Student: A tyrosine sits midway along a target strand, with helices nearby. What protein is this, and what binder do we start from?

Tutor: It is prefoldin subunit beta from an Archaeoglobi archaeon. Every structure and binding change here is predicted by computation, not measured.

Student: The target reads: MAARELSPELQHRLQQLQQIYNQLQALISQKTQIELMLRETENALRELEKLGDDAEVYKNLGSIMLRVEKKKLEDELREKKEDLEVRVKTLERQEKKLQERYRTLEEQIRSSMGLGAPSGG

The starting binder reads: EEIVNISDLSDTKFLFLFMAYAKIAIRRLKVRGNPEWKEKKRLALEAIRKRDRKAMEKVHRELSELLPGEEPTLVLDPNPTEEDYEKLIEEIQ

Predicted structure:
Amino acid sequence: MAARELSPELQHRLQQLQQIYNQLQALISQKTQIELMLRETENALRELEKLGDDAEVYKNLGSIMLRVEKKKLEDELREKKEDLEVRVKTLERQEKKLQERYRTLEEQIRSSMGLGAPSGG
Amino acid sequence: EEIVNISDLSDTKFLFLFMAYAKIAIRRLKVRGNPEWKEKKRLALEAIRKRDRKAMEKVHRELSELLPGEEPTLVLDPNPTEEDYEKLIEEIQ
């Protein structure tokens, strides 16, 4: 196949598509990390509830650990969970917006190449 | 709040603390794309299975250095069972 020459407009749109793709991949990576933190927080809360007053709770600071009171930590973890839930929802909305912008640009590129169906769709 | 030196923990207590920490730390490294996660997982599992306290302390220190400023919360049963051990091993794998 010989893609003999790409117009400057098409070359620019392809560069834009790559930029949006990179932004989307970065956002998905960030969302994945926040989702991991949320899952860790949920797991800790579930274990605290399961073990009740018998639970021993630590925060890892490297070569030392802090033994923490369960009640204080539970409140801290619930607040953290709520914050992480909001952050995940925000990232999900941003992801949906970037996905739609990607699809729109894809269609514009397809139309520029004469591949779009003007009356079908 | 009470400061606890790792060296003061009983072998059993440290084993379960280390397993809980390794599970979290290795997964964080993996999700963040740090390639060290594979070797740290291998070393952690080897040290755990051998009950090699010194090796576990070394891996713990190395993981902490790869995750500076991280403060994972570790929730432990004071009377852990063999079932608890087997569950944690599976979760690390």

Tutor: That tyrosine is Y58. Such labels will mean target residues, while binder residues go by position. Each mutant is compared with the parent, the best design so far.

Student: Take L to W at position 74, in the binder's strand. The leucine touches M65 and makes a backbone hydrogen bond with Y58.

Tutor: That is predicted to be very harmful. Tryptophan contacts K59, L73 and L77 instead, and backbone bonds to Y58 and N60 disappear. Its bulky rings probably disrupt the strand pairing.

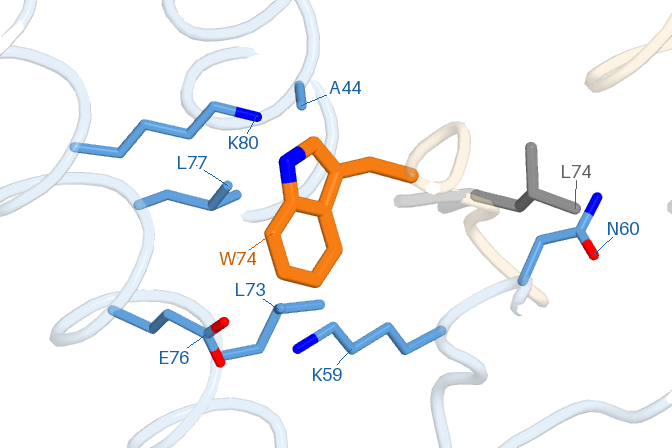
L to W at position 74 near K59, L73 and L77, with the old side chain gray, the new orange and target residues blue. Dashes in these pictures mark polar contacts in a single prediction; the description keeps to bonds found in a majority of the models.

Student: What about V to I at position 31 with R to E at 32, in the first helix? Valine touches T32, Q33 and L36; arginine touches Q33.

Tutor: The pair is predicted to be harmful. Isoleucine keeps only L36, and glutamate finds no lasting partner. Either change could be responsible.

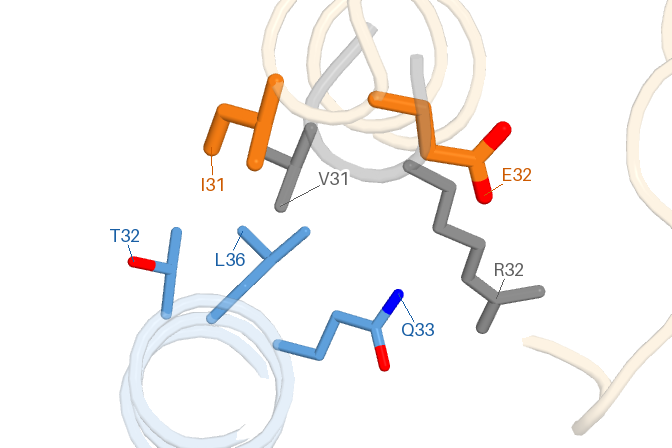
V to I at position 31 and R to E at 32, near T32, Q33 and L36.

Student: And L to M at position 74, replacing the leucine against M65?

Tutor: It is predicted to be harmless, with no gain. Methionine preserves the Y58 backbone bond and lies against Y58, N60 and M65. A flexible chain apparently fits.

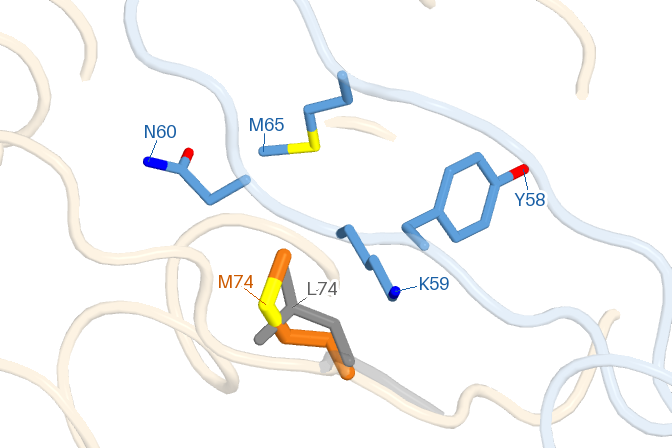
L to M at position 74, near Y58, N60 and M65.

Student: E to S at position 1? This terminal glutamate touches V68.

Tutor: Harmless, by prediction. Serine touches V68 too, so the charge seems dispensable.

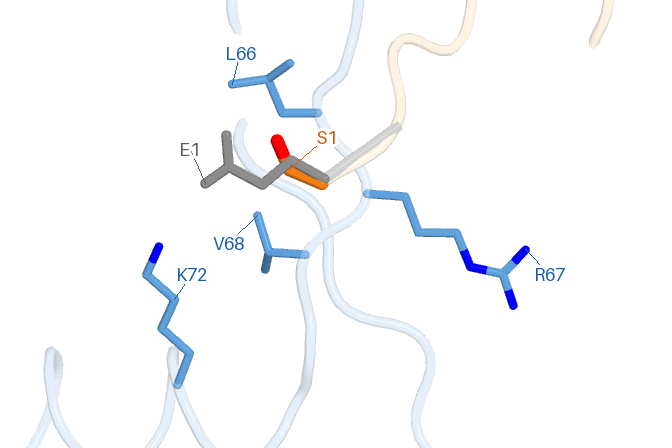
E to S at position 1, near V68.

Student: Consider I to G at position 3 with L to Q at 17. The loop isoleucine rests on I64, the helix leucine on Y58 and M65.

Tutor: Together they are predicted to be harmful. Glycine only grazes I64, M65 and L66, and glutamine retains just M65. Both remove hydrophobic surface, a plausible cost that we cannot divide between them.

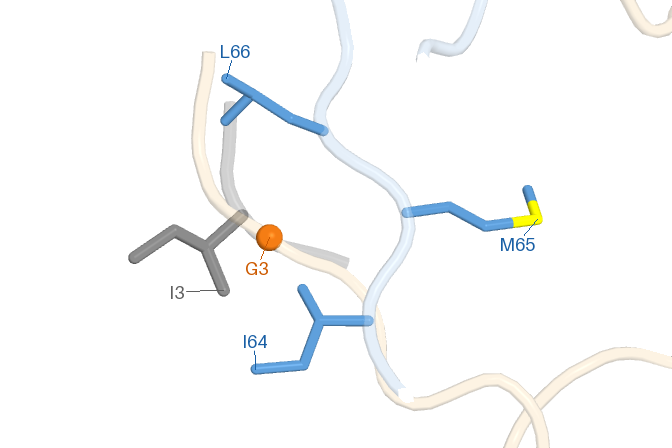
I to G at position 3, near I64, M65 and L66.

Student: V to A at position 75? This strand valine nestles against A44, E47 and L48 on a target helix.

Tutor: The change is predicted to be severely harmful. No reliable binding arrangement emerges, so new contacts are unknown. Alanine is presumably too small to fill that hollow.

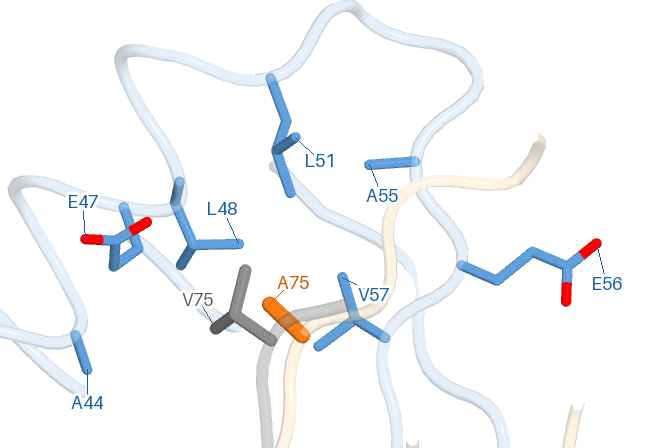
V to A at position 75, near A44, E47 and L48.

Student: How does L to F at position 74 fare, where leucine bonds to Y58 and touches M65?

Tutor: It is predicted to be harmful. Phenylalanine reaches N60 and M65, but the strand loses backbone bonds to E56, Y58 and N60. As with tryptophan, a rigid ring seems to disturb the pairing.

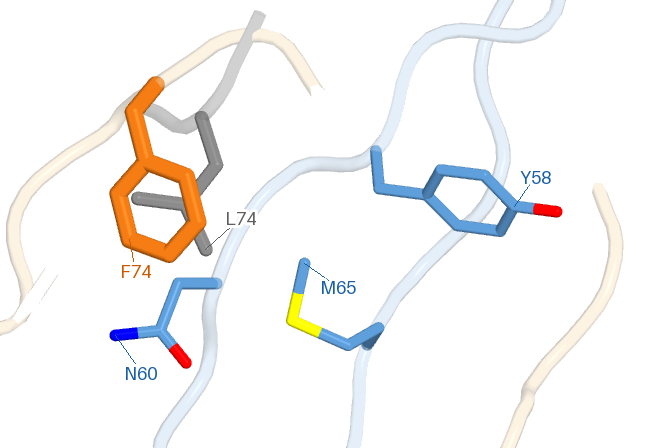
L to F at position 74, near Y58, N60 and M65.

Student: Now I to L at position 24 with R to Q at 28, both in the first helix. Isoleucine brushes E40; arginine lies against L36 and forms a salt bridge with E40.

Tutor: This mutant is predicted to be very harmful. Leucine contacts E40, while neutral glutamine keeps only L36. The lost bridge may matter, though the changes are not separated.

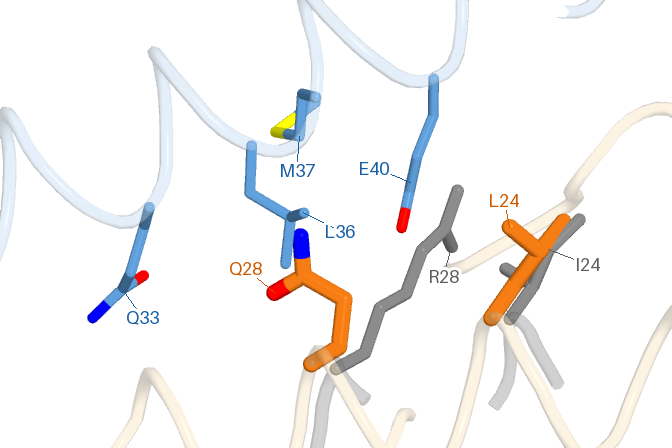
I to L at position 24 and R to Q at 28, near L36 and E40.

Student: And R to K at position 28 alone, where arginine meets L36 and E40?

Tutor: That too is predicted to be very harmful. Lysine keeps L36 and the salt bridge, but fits less closely against E40, and positions 31 and 75 lose contacts. Charge alone seems insufficient; arginine's reach and flat, hydrogen-bonding tip may count.

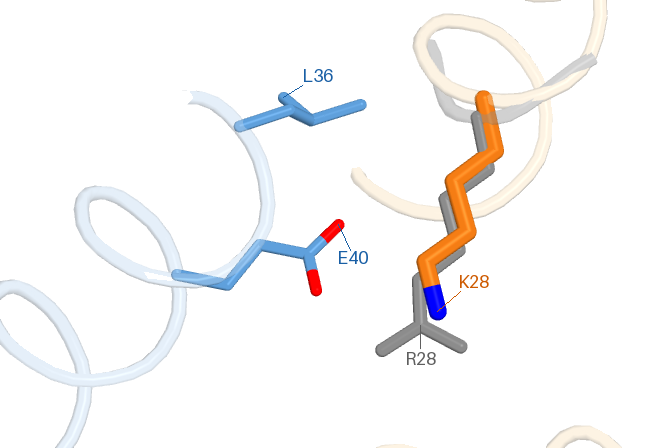
R to K at position 28, near L36 and E40.

Student: What of E to M at position 1 with E to D at 71? These glutamates touch V68 and L61, respectively.

Tutor: The combination is predicted to be harmful. Methionine shifts to L66, and the shorter aspartate still meets L61. These contacts offer no clear explanation.

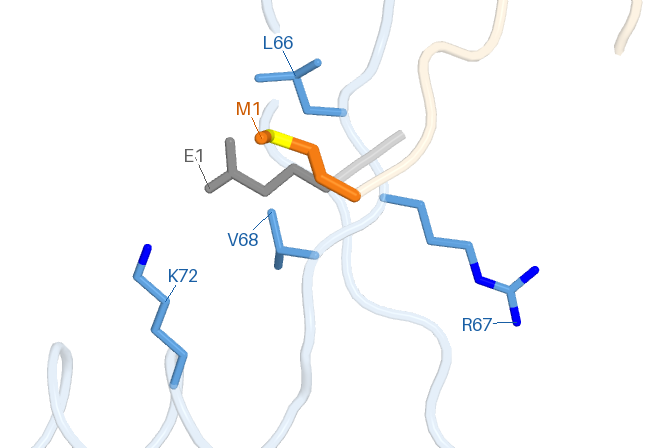
E to M at position 1, near L66 and V68.

Student: A to M at position 20 with T to V at 73? The helix alanine has no regular target partner; the strand threonine touches L73.

Tutor: They are predicted to be helpful, and this mutant becomes the parent. Valine meets both L73 and L77, and trading a hydroxyl for a methyl plausibly suits those leucines. Methionine makes no lasting target contact but might contribute within the binder, so neither gets sole credit.

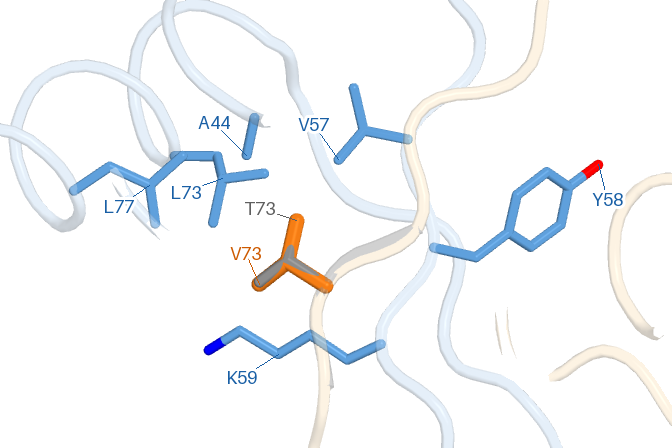
T to V at position 73, near L73 and L77.

Student: V to I at position 75, where valine meets A44, E47 and L48?

Tutor: It is predicted to be harmless, so the parent stays. Isoleucine meets the same residues, suggesting that the hollow accepts extra bulk without rewarding it.

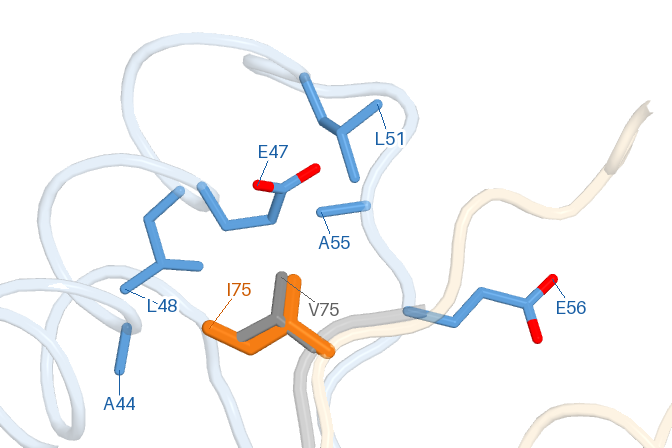
V to I at position 75, near A44, E47 and L48.

Student: R to Y at position 28? Here arginine touches L36 and bridges to E40.

Tutor: Tyrosine is predicted to be harmful. It lies against L36 and M37 but cannot form the bridge. The arginine at position 27 pairs with E40 instead, perhaps softening the loss.

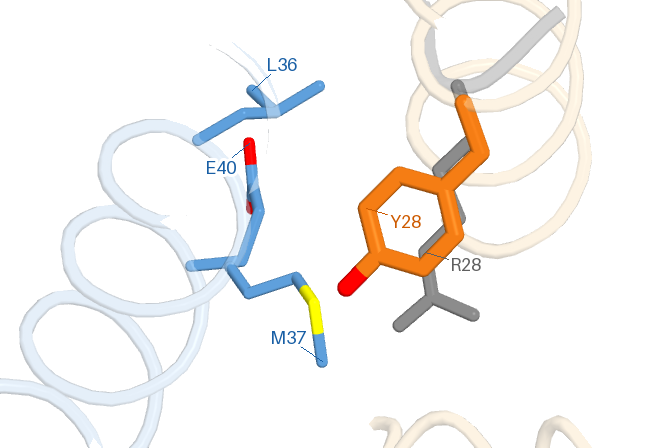
R to Y at position 28, near L36, M37 and E40.

Student: Take P to F at position 78, in the loop after the strand. Proline touches D54 and E56.

Tutor: This is predicted to be highly harmful. Phenylalanine turns to Y58, while position 17 loses Y58 and the lysine at 13 loses its E56 salt bridge. The ring may crowd out the first helix.

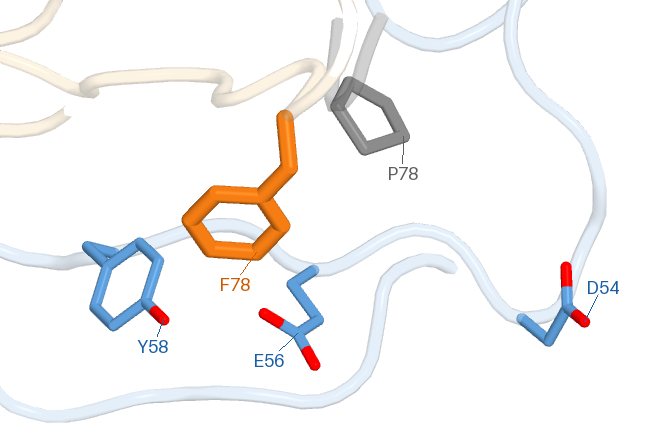
P to F at position 78, near D54, E56 and Y58.

Student: E to K at position 2, whose backbone hydrogen bonds with R67?

Tutor: Reversing the charge is predicted to be harmless. The bond persists, presumably because it needs only backbone atoms.

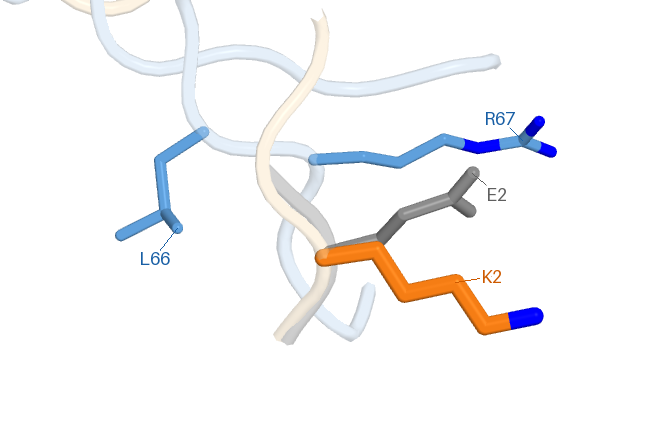
E to K at position 2, near R67.

Student: And I to L at position 3, which rests on I64?

Tutor: Also predicted to be harmless. Leucine, similarly sized and hydrophobic, keeps that contact. The parent stands.

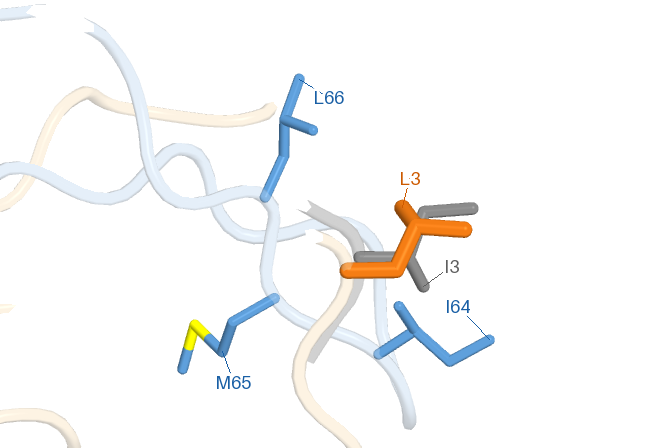
I to L at position 3, near I64.

Student: P to I at position 72? This strand proline touches N60 and shares a backbone bond with it.

Tutor: The change is predicted to be helpful and joins the parent. The bond remains, although the side chain no longer touches N60. At the binder's N terminus, position 3 moves from I64 to L66, and position 4 gains side-chain contact with Y58 and M65. Proline constrains the backbone, so replacing it may let the strand settle better.

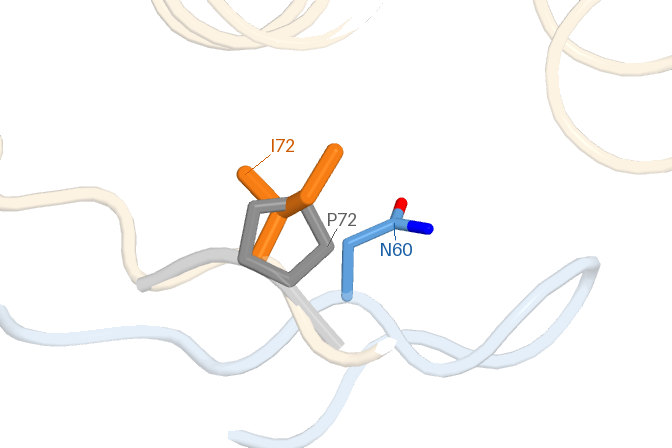
P to I at position 72, near N60.

Student: What about I to Y at position 72, where isoleucine has that backbone bond to N60?

Tutor: It is predicted to be harmless, and isoleucine stays. Tyrosine keeps the bond and also leans on N60. This suggests that removing proline matters more than which of these replaces it.

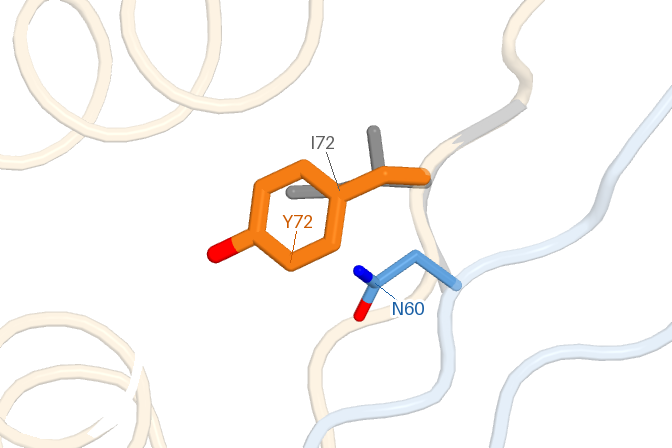
I to Y at position 72, near N60.

Student: Y to F at position 21 with V to I at 75? The helix tyrosine touches N60; valine meets A44, E47 and L48.

Tutor: The pair is predicted to be harmless, with no advantage. Both keep those partners, so the tyrosine hydroxyl looks unnecessary.

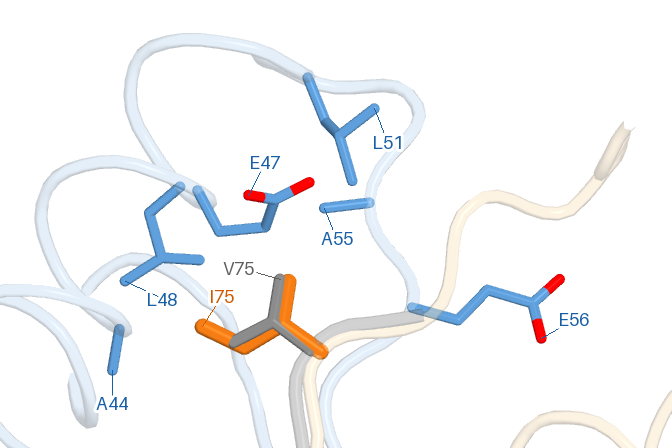
V to I at position 75, near A44, E47 and L48.

Student: Which design comes out best overall?

Tutor: The one carrying A to M at position 20, T to V at 73 and P to I at 72. It is predicted to bind far better than the start, with a confidently modelled interface.

Its sequence is: EEIVNISDLSDTKFLFLFMMYAKIAIRRLKVRGNPEWKEKKRLALEAIRKRDRKAMEKVHRELSELLPGEEIVLVLDPNPTEEDYEKLIEEIQ

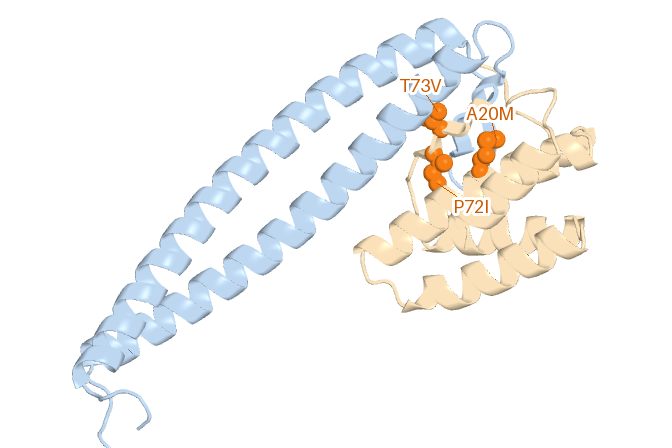
The final complex, with the target pale blue, the binder pale orange and side chains differing from the start as orange spheres.

Student: So what does this target want from a binder?

Tutor: The predictions favor a strand whose positions 72, 74 and 76 make backbone bonds with N60, Y58 and E56. They prefer isoleucine or tyrosine over proline at 72, leucine or methionine at 74, and valine or isoleucine at 75, against A44 and L48. Valine at 73 suits L73 and L77, though its support comes only alongside methionine at 20.

On the helix, they favor arginine at 28 facing E40, and keeping the contacts of 17 with Y58 and of 31 and 32 around Q33, although those three change only in pairs. The N terminus tolerates some substitutions while bonding through its backbone to M65 and R67.

They argue against aromatic rings at 74, phenylalanine at 78, alanine at 75, and replacing the arginine at 28, even with lysine.